# A minibinder for a DUF3006 protein

The target is a DUF3006 domain-containing protein from Bacillaceae.

Target sequence: MKGFLDRIEDQQFAVILVEELNQEFILPKEKLPPDSTEKSYFDVTVENGQITAITWNEQETSAQQQKVDDMMEKLRSKSKGSKYKK

Starting binder: GPPPPRRFDVTIVLRHGDDRDPVEAELSLAQARILADYFADFLGAPPPGRPGESPVVEYTVYRRPDGTAVPPGEPPPPDADRVTVRIRELPPPQ

The two are predicted to dock like this:
Amino acid sequence: MKGFLDRIEDQQFAVILVEELNQEFILPKEKLPPDSTEKSYFDVTVENGQITAITWNEQETSAQQQKVDDMMEKLRSKSKGSKYKK
Amino acid sequence: GPPPPRRFDVTIVLRHGDDRDPVEAELSLAQARILADYFADFLGAPPPGRPGESPVVEYTVYRRPDGTAVPPGEPPPPDADRVTVRIRELPPPQ
């Protein structure tokens, strides 16, 4: 199932959102794949209320980023002549 | 069965004298988190949804005609657009 790395708290704890379960899970950040970034998507296995496996999902990360980019493009087009946001 | 997914909507209203056509979209919780963090960062504000918070926000941003944001606390020039961004949670589908 899909997990979303919402944030890393106190540089120690990864908050993983699993929307299929409507649950947030806390992992030590050392359990993340190397070089994991906030707002990335993962394939997770949940057993006995715990995440037992987590791997980066490039395809889902890219697909969801595209949806956000499309939203932001709508916003830019309404402002006419916008060159840069943030 | 699995719980129904939480749903959110974003509404962005540009007030530029004669045009009020809002941009609206339905969001997943993850998408709402991304946008809420994006706009909080843009304003220099703490992101909403620290442990236990929902990504429900309302921001007002002033933007110059060239599209750049007026920083918070700086008085907006007379020709700045006022942009209101609101994210709210929708009730579950029936």
């Amino acid at each position: 199932m899909k997990g979303f790395l919402d944030r890393i708290e106190d540089q120690q704890f990864a908050v993983i959102l699993v929307e299929e379960l409507n649950q947030e899970f806390i992992l030590p950040k050392e359990k993340l794949p190397p070089d994991s970034t906030e707002k990335s998507y993962f394939d997770v296995t949940v057993e006995n209320g715990q995440i037992t496996a987590i791997t980066w999902n490039e395809q889902e990360t890219s697909a969801q980023q595209q949806k956000v980019d499309d939203m932001m493009e709508k916003l830019r087009s309404k402002s006419k002549g916008s060159k840069y946001k943030k | 069965g699995p719980p129904p997914p939480r749903r959110f909507d974003v509404t962005i209203v540009l007030r530029h004298g004669d045009d009020r056509d809002p941009v609206e979209a339905e969001l997943s919780l993850a998408q709402a988190r991304i946008l809420a963090d994006y706009f909080a960062d843009f304003l220099g504000a703490p992101p909403p949804g620290r442990p236990g918070e929902s990504p429900v926000v309302e921001y007002t941003v002033y933007r110059r005609p060239d599209g750049t944001a007026v920083p918070p606390g700086e008085p907006p020039p007379p020709d700045a657009d006022r942009v209101t961004v609101r994210i709210r949670e929708l009730p579950p589908p029936q």

Nothing here is measured experimentally; all structures and binding effects are computational predictions.

## The binder's helix and surrounding strands

Step 1. Compared with the starting baseline, does p.Arg33Ala/p.Asp37Ala improve binding?

Prediction: No, binding is on a par, and the baseline stays. The binder gives up salt bridges to target Asp6 and Lys39, but also escapes like charges at target Arg7 and Asp6. In a shifted pose, the alanines rest against target Phe4 and Lys39. Lost attraction and relieved repulsion may roughly cancel.

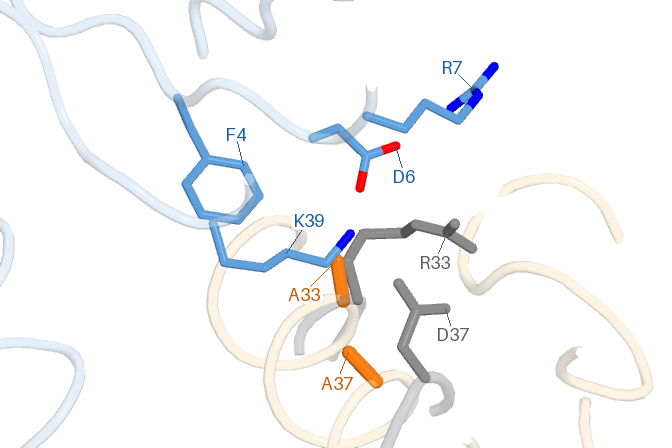
The p.Arg33Ala/p.Asp37Ala changes, with old side chains gray, new ones orange, and target Phe4, Asp6, Arg7 and Lys39 blue. In every panel, a dashed line is a polar contact in that particular model; some don't hold up in repeat predictions, and the text doesn't count them.

Step 2. Is binding impaired by p.Asp9Arg/p.Ser28Thr?

Prediction: No, it is preserved, though neither change is kept. Binder strand position 9 makes no lasting target contact with either charge. At loop position 28, threonine only grazes target Glu19, as serine does.

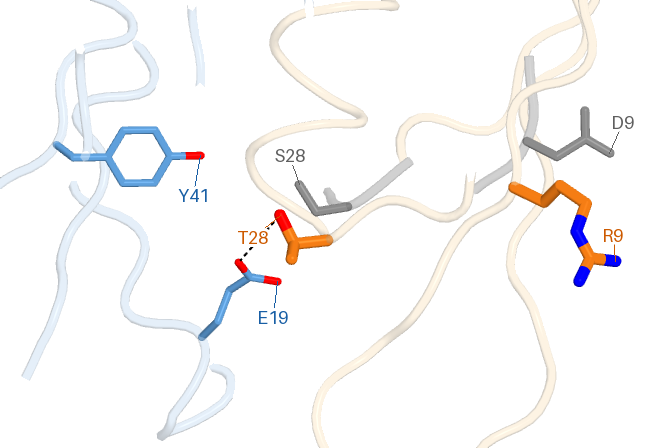
The p.Asp9Arg/p.Ser28Thr changes, with target Glu19 and Tyr41.

Step 3. Should p.Asp81Glu be considered a gain-of-binding variant?

Prediction: No, it is neutral, and the baseline stands. The longer side chain reaches from the binder's fourth strand to target Ser79. Binder His16 also meets that serine while Arg63 leaves it, suggesting an even trade.

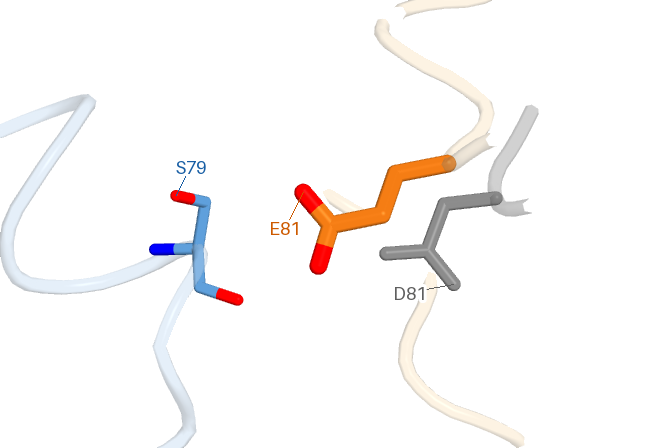
The p.Asp81Glu change, with target Ser79.

## The binder's sheet and loops

Step 4. What is the impact of p.Arg6Lys/p.Leu27Tyr on binding strength?

Prediction: Binding strength decreases, and both changes are dropped. In the baseline, binder Arg6 lies against target Asn22, and Leu27, on the second strand, against target Met71. The variant cannot be placed reliably, so its contacts are unknown. A bulkier, more polar tyrosine may fit the methionine poorly, but neither change is tested alone.

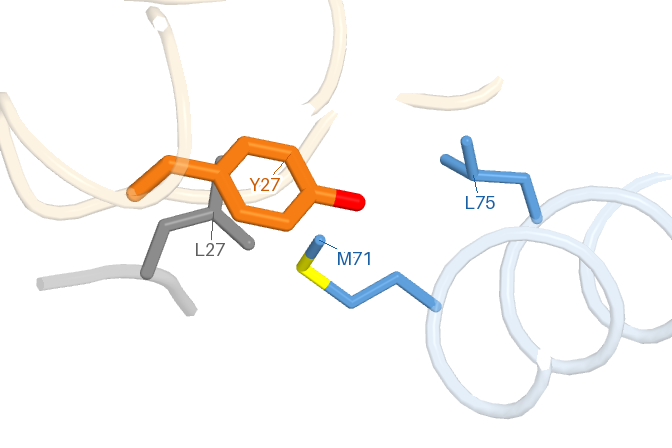
The p.Leu27Tyr change, with target Met71 and Leu75.

Step 5. Does binding get worse or better with p.Gly17Arg/p.Val23Leu/p.Phe42Trp?

Prediction: Better, most likely, and this becomes the baseline. The pose shifts, and the binder's new loop residue Arg17 hydrogen-bonds to the backbone of target Lys78. Strand position 23 moves from target Leu75 and Lys78 to Met71 and Lys74, while binder Asp19 replaces Asp21 in the salt bridge to Lys78. Neither aromatic residue at helix position 42 makes a steady contact here. No single change can take the credit.

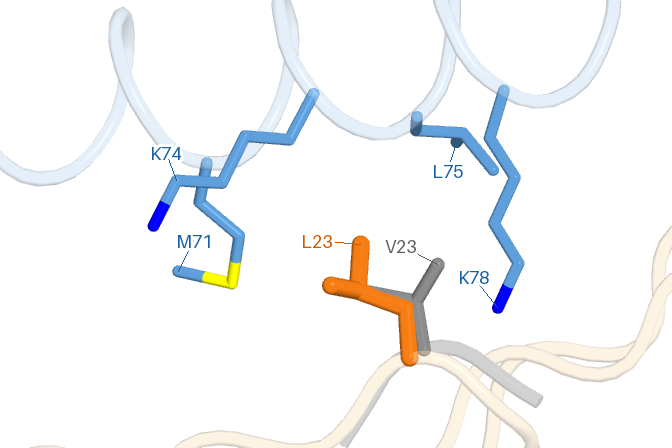
The p.Val23Leu change, with target Met71, Lys74, Leu75 and Lys78.

Step 6. Does p.Ser28His leave binding intact?

Prediction: No, it severely impairs binding, so serine stays. Binder Ser28, just before the helix, only brushes target Glu19 and Tyr41. With histidine, no dependable pose emerges. Since threonine is tolerated in step 2, the site may have room only for small side chains.

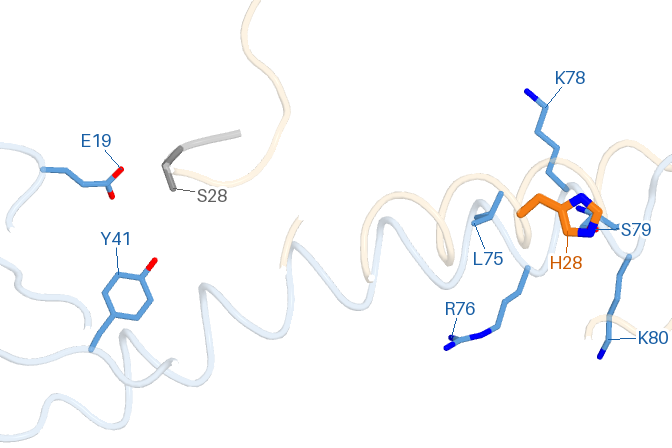
The p.Ser28His variant laid onto the earlier pose, with target residues including Glu19 and Tyr41.

Step 7. Does the p.Asp81Leu version bind better than the baseline?

Prediction: No, binding is comparable, and aspartate stays. Leucine settles against target Ser79, which aspartate hardly reaches, while binder Arg33 loses a salt bridge to target Glu24. As in step 3, touching Ser79 seems insufficient by itself.

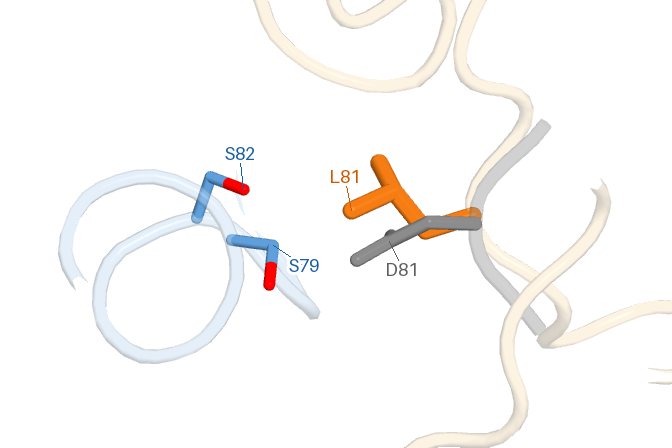
The p.Asp81Leu change, with target Ser79 and Ser82.

Step 8. Is binding impaired by p.Arg50Glu?

Prediction: Yes, it is impaired, and arginine stays. Binder loop residue Arg50 leans on target Arg7 despite their like charges. Glutamate forms no steady contact in its place. Binder Pro51 meets Arg7 instead, but Arg6 loses target Asn22, and Arg33 loses its packing against target Asp6 and its bridge to Glu24. Arginine's packing may outweigh the repulsion.

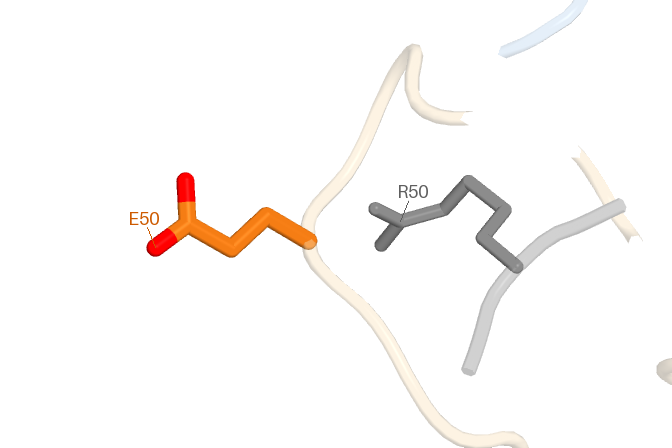
The p.Arg50Glu change, with the old binder laid onto the new pose and no target residue near enough to draw.

## Where helix meets helix

Step 9. Should p.Tyr38Lys be considered a gain-of-binding variant?

Prediction: Yes, it gains binding and becomes the baseline. Tyr38, on the binder's helix, touches target Met72 and hydrogen-bonds to Arg76. Lysine lays its hydrocarbon stem against target Val68 and Met72, while its amine forms a salt bridge with Asp69 and a hydrogen bond with Gln65. Matching both the nonpolar patch and its polar rim probably outweighs the contacts lost at target Asn22 and Lys78.

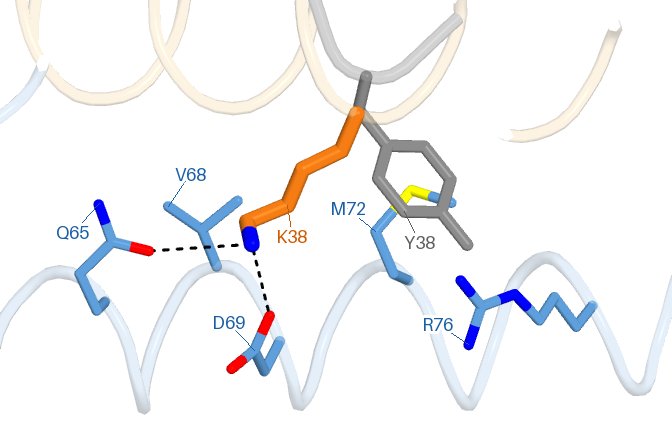
The p.Tyr38Lys change, with target Gln65, Val68, Asp69, Met72 and Arg76.

Step 10. How does p.Leu29Arg/p.Ile34Asp/p.Trp42Arg affect binding strength?

Prediction: Binding strength falls sharply, and the baseline stands. Three hydrophobic residues on the binder's helix become charged, and the pose moves. Position 29 loses target Leu17. Asp34 inherits isoleucine's place against target Phe4, Lys39 and Val68, where burying a carboxylate is probably costly. Trp42 by now touches target Met72 and Arg76; arginine does too, but brings like charges together. Binder Lys38 also loses its polar partners. Each change's share is unknown.

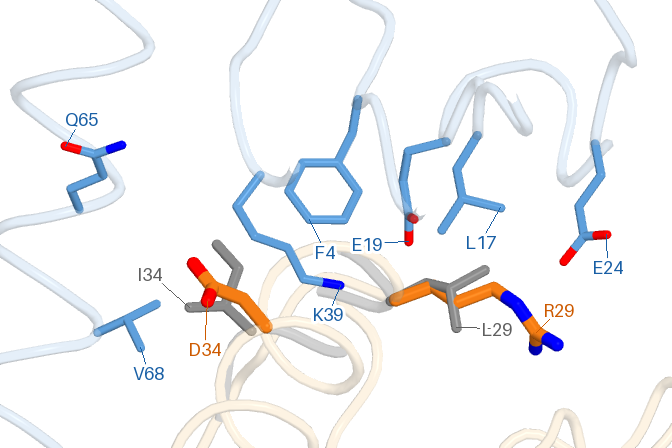
The p.Leu29Arg/p.Ile34Asp changes, with target residues including Phe4, Leu17, Glu19, Lys39 and Val68.

Step 11. Is binding worse or better with p.Asp37Tyr/p.Lys38Ile/p.Glu53Gln?

Prediction: Much worse, most likely, so none is kept. In a shifted pose, binder Ile38 scarcely reaches target Val68 and Met72 and cannot replace lysine's bonds to Gln65 and Asp69. Binder position 37 still touches target Lys39, and loop position 53 sheds a like charge near target Glu24. Losing Lys38 is a plausible cause, though it is not isolated.

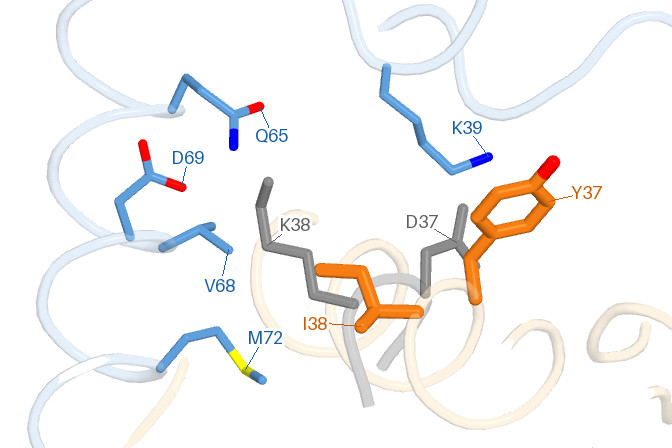
The p.Asp37Tyr/p.Lys38Ile changes, with target Lys39, Gln65, Val68, Asp69 and Met72.

Step 12. Does p.Leu23Phe/p.Ala30Leu leave binding intact?

Prediction: No, it weakens binding greatly, and both changes are dropped. Binder Phe23 rests on target Met71, which leucine only skims in this baseline. Leu30 retains alanine's contacts with target Phe4 and Tyr41 and adds Gln64, but its helix neighbors Arg33 and Ile34 lose packing against target Asp6 and Phe4, respectively. Bulk at position 30 may wedge the helix away, although Phe23 could contribute.

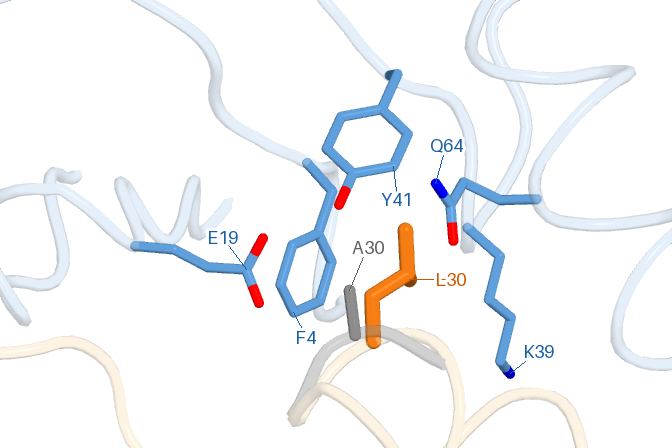
The p.Ala30Leu change, with target residues including Phe4, Tyr41 and Gln64.

## The target's C-terminal helix and adjoining loop

Step 13. Compared with the baseline, does p.Phe39Leu improve binding?

Prediction: Yes, binding improves, and the change is carried forward. This binder helix position keeps target Met72 and gives up Leu75, while binder Arg6 and Leu14 regain target Asn22 and Lys78, respectively. The local contacts do not explain the gain; perhaps a smaller side chain lets the surfaces settle together.

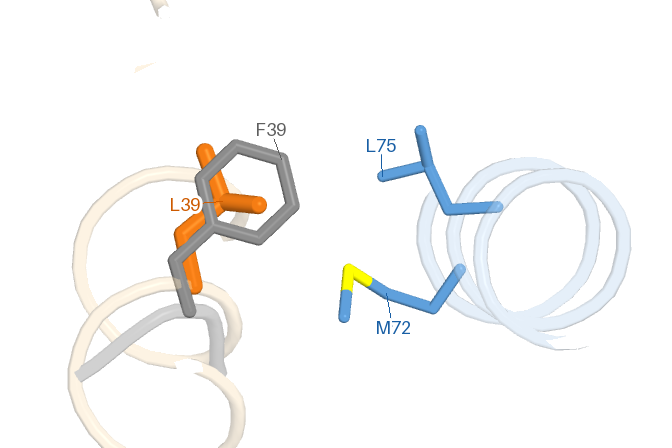
The p.Phe39Leu change, with target Met72 and Leu75.

Step 14. Is binding impaired by p.Pro22Val/p.Asp81Glu?

Prediction: Not at all; it is enhanced, and both changes join the baseline. Where binder Asp81 grazes target Ser79, glutamate packs against it and hydrogen-bonds to both Ser79 and the Lys80 backbone. Binder His16 and Asp19 also reach Lys80. Val22 only brushes target Lys78, but may suit a strand better than proline. Since p.Asp81Glu alone is neutral in step 3, the gain may depend on Val22 or on changes kept since then.

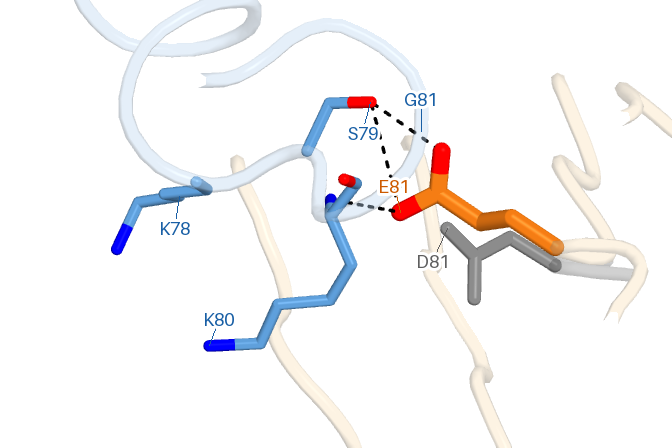
The p.Asp81Glu change, with target Lys78, Ser79, Lys80 and Gly81.

Step 15. Does p.Pro2His/p.Trp42Asp count as a gain-of-binding variant?

Prediction: No, it loses binding heavily and is set aside. Binder Trp42 covers target Met72, Leu75, Arg76 and Ser79. Aspartate keeps Met72 and forms a salt bridge with Arg76, while binder His2 hydrogen-bonds to the backbone of target Glu20. These polar bonds apparently cannot replace the broad ring, though the two changes are not separated.

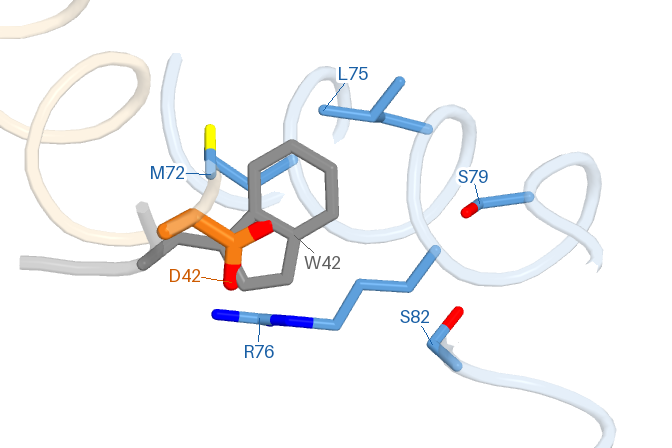
The p.Trp42Asp change, with target residues including Met72, Leu75, Arg76 and Ser79.

Step 16. What does p.Leu35Phe do to binding strength?

Prediction: Binding strength is essentially unaffected, and leucine stays. Both side chains reach from the binder's helix to target Val68, Met71 and Met72. Although some contacts rearrange elsewhere, this patch appears to accept either hydrophobic shape.

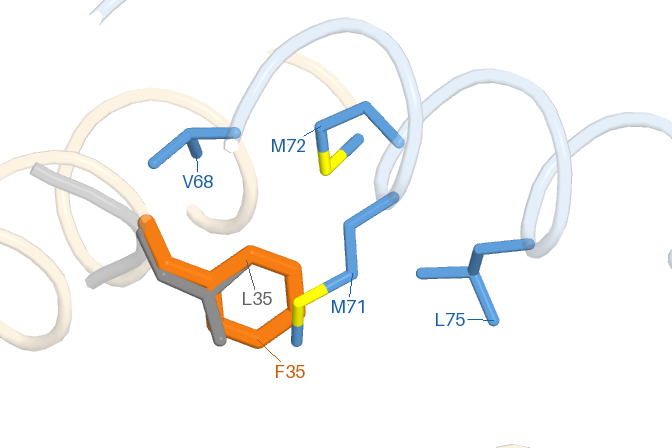
The p.Leu35Phe change, with target Val68, Met71, Met72 and Leu75.

## The whole interface

The best design carries p.Gly17Arg/p.Pro22Val/p.Val23Leu/p.Tyr38Lys/p.Phe39Leu/p.Phe42Trp/p.Asp81Glu. Its interface is confidently modelled, and it is predicted to bind far better than the start.

Final binder: GPPPPRRFDVTIVLRHRDDRDVLEAELSLAQARILADKLADWLGAPPPGRPGESPVVEYTVYRRPDGTAVPPGEPPPPDAERVTVRIRELPPPQ

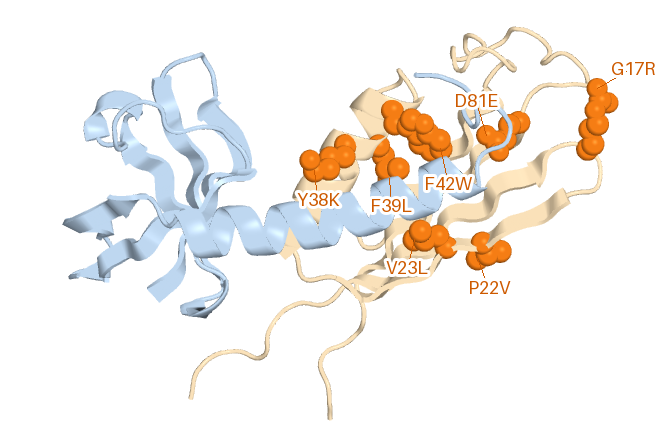
The final complex, with the target pale blue, the binder pale orange and side chains that differ from the start as orange spheres.

The predictions favor a hydrophobic center. On the binder's helix, Leu29, a small Ala30 and Ile34 together cover target Leu17, Tyr41 and Phe4. Leucine or phenylalanine at 35, leucine at 39 and a broad Trp42 meet the target helix along Val68, Met71, Met72 and Leu75, joined by binder strand residues Leu23 and Leu27.

At the rim, they favor long polar side chains: binder Lys38 for target Gln65 and Asp69, Arg50 against target Arg7 and, alongside Val22, Glu81 for target Ser79 and Lys80.

They disfavor histidine at binder position 28 and glutamate at 50. Judging only from combined changes, they also disfavor extra bulk at 27 or 30, isoleucine at 38 and charge at 29, 34 or 42.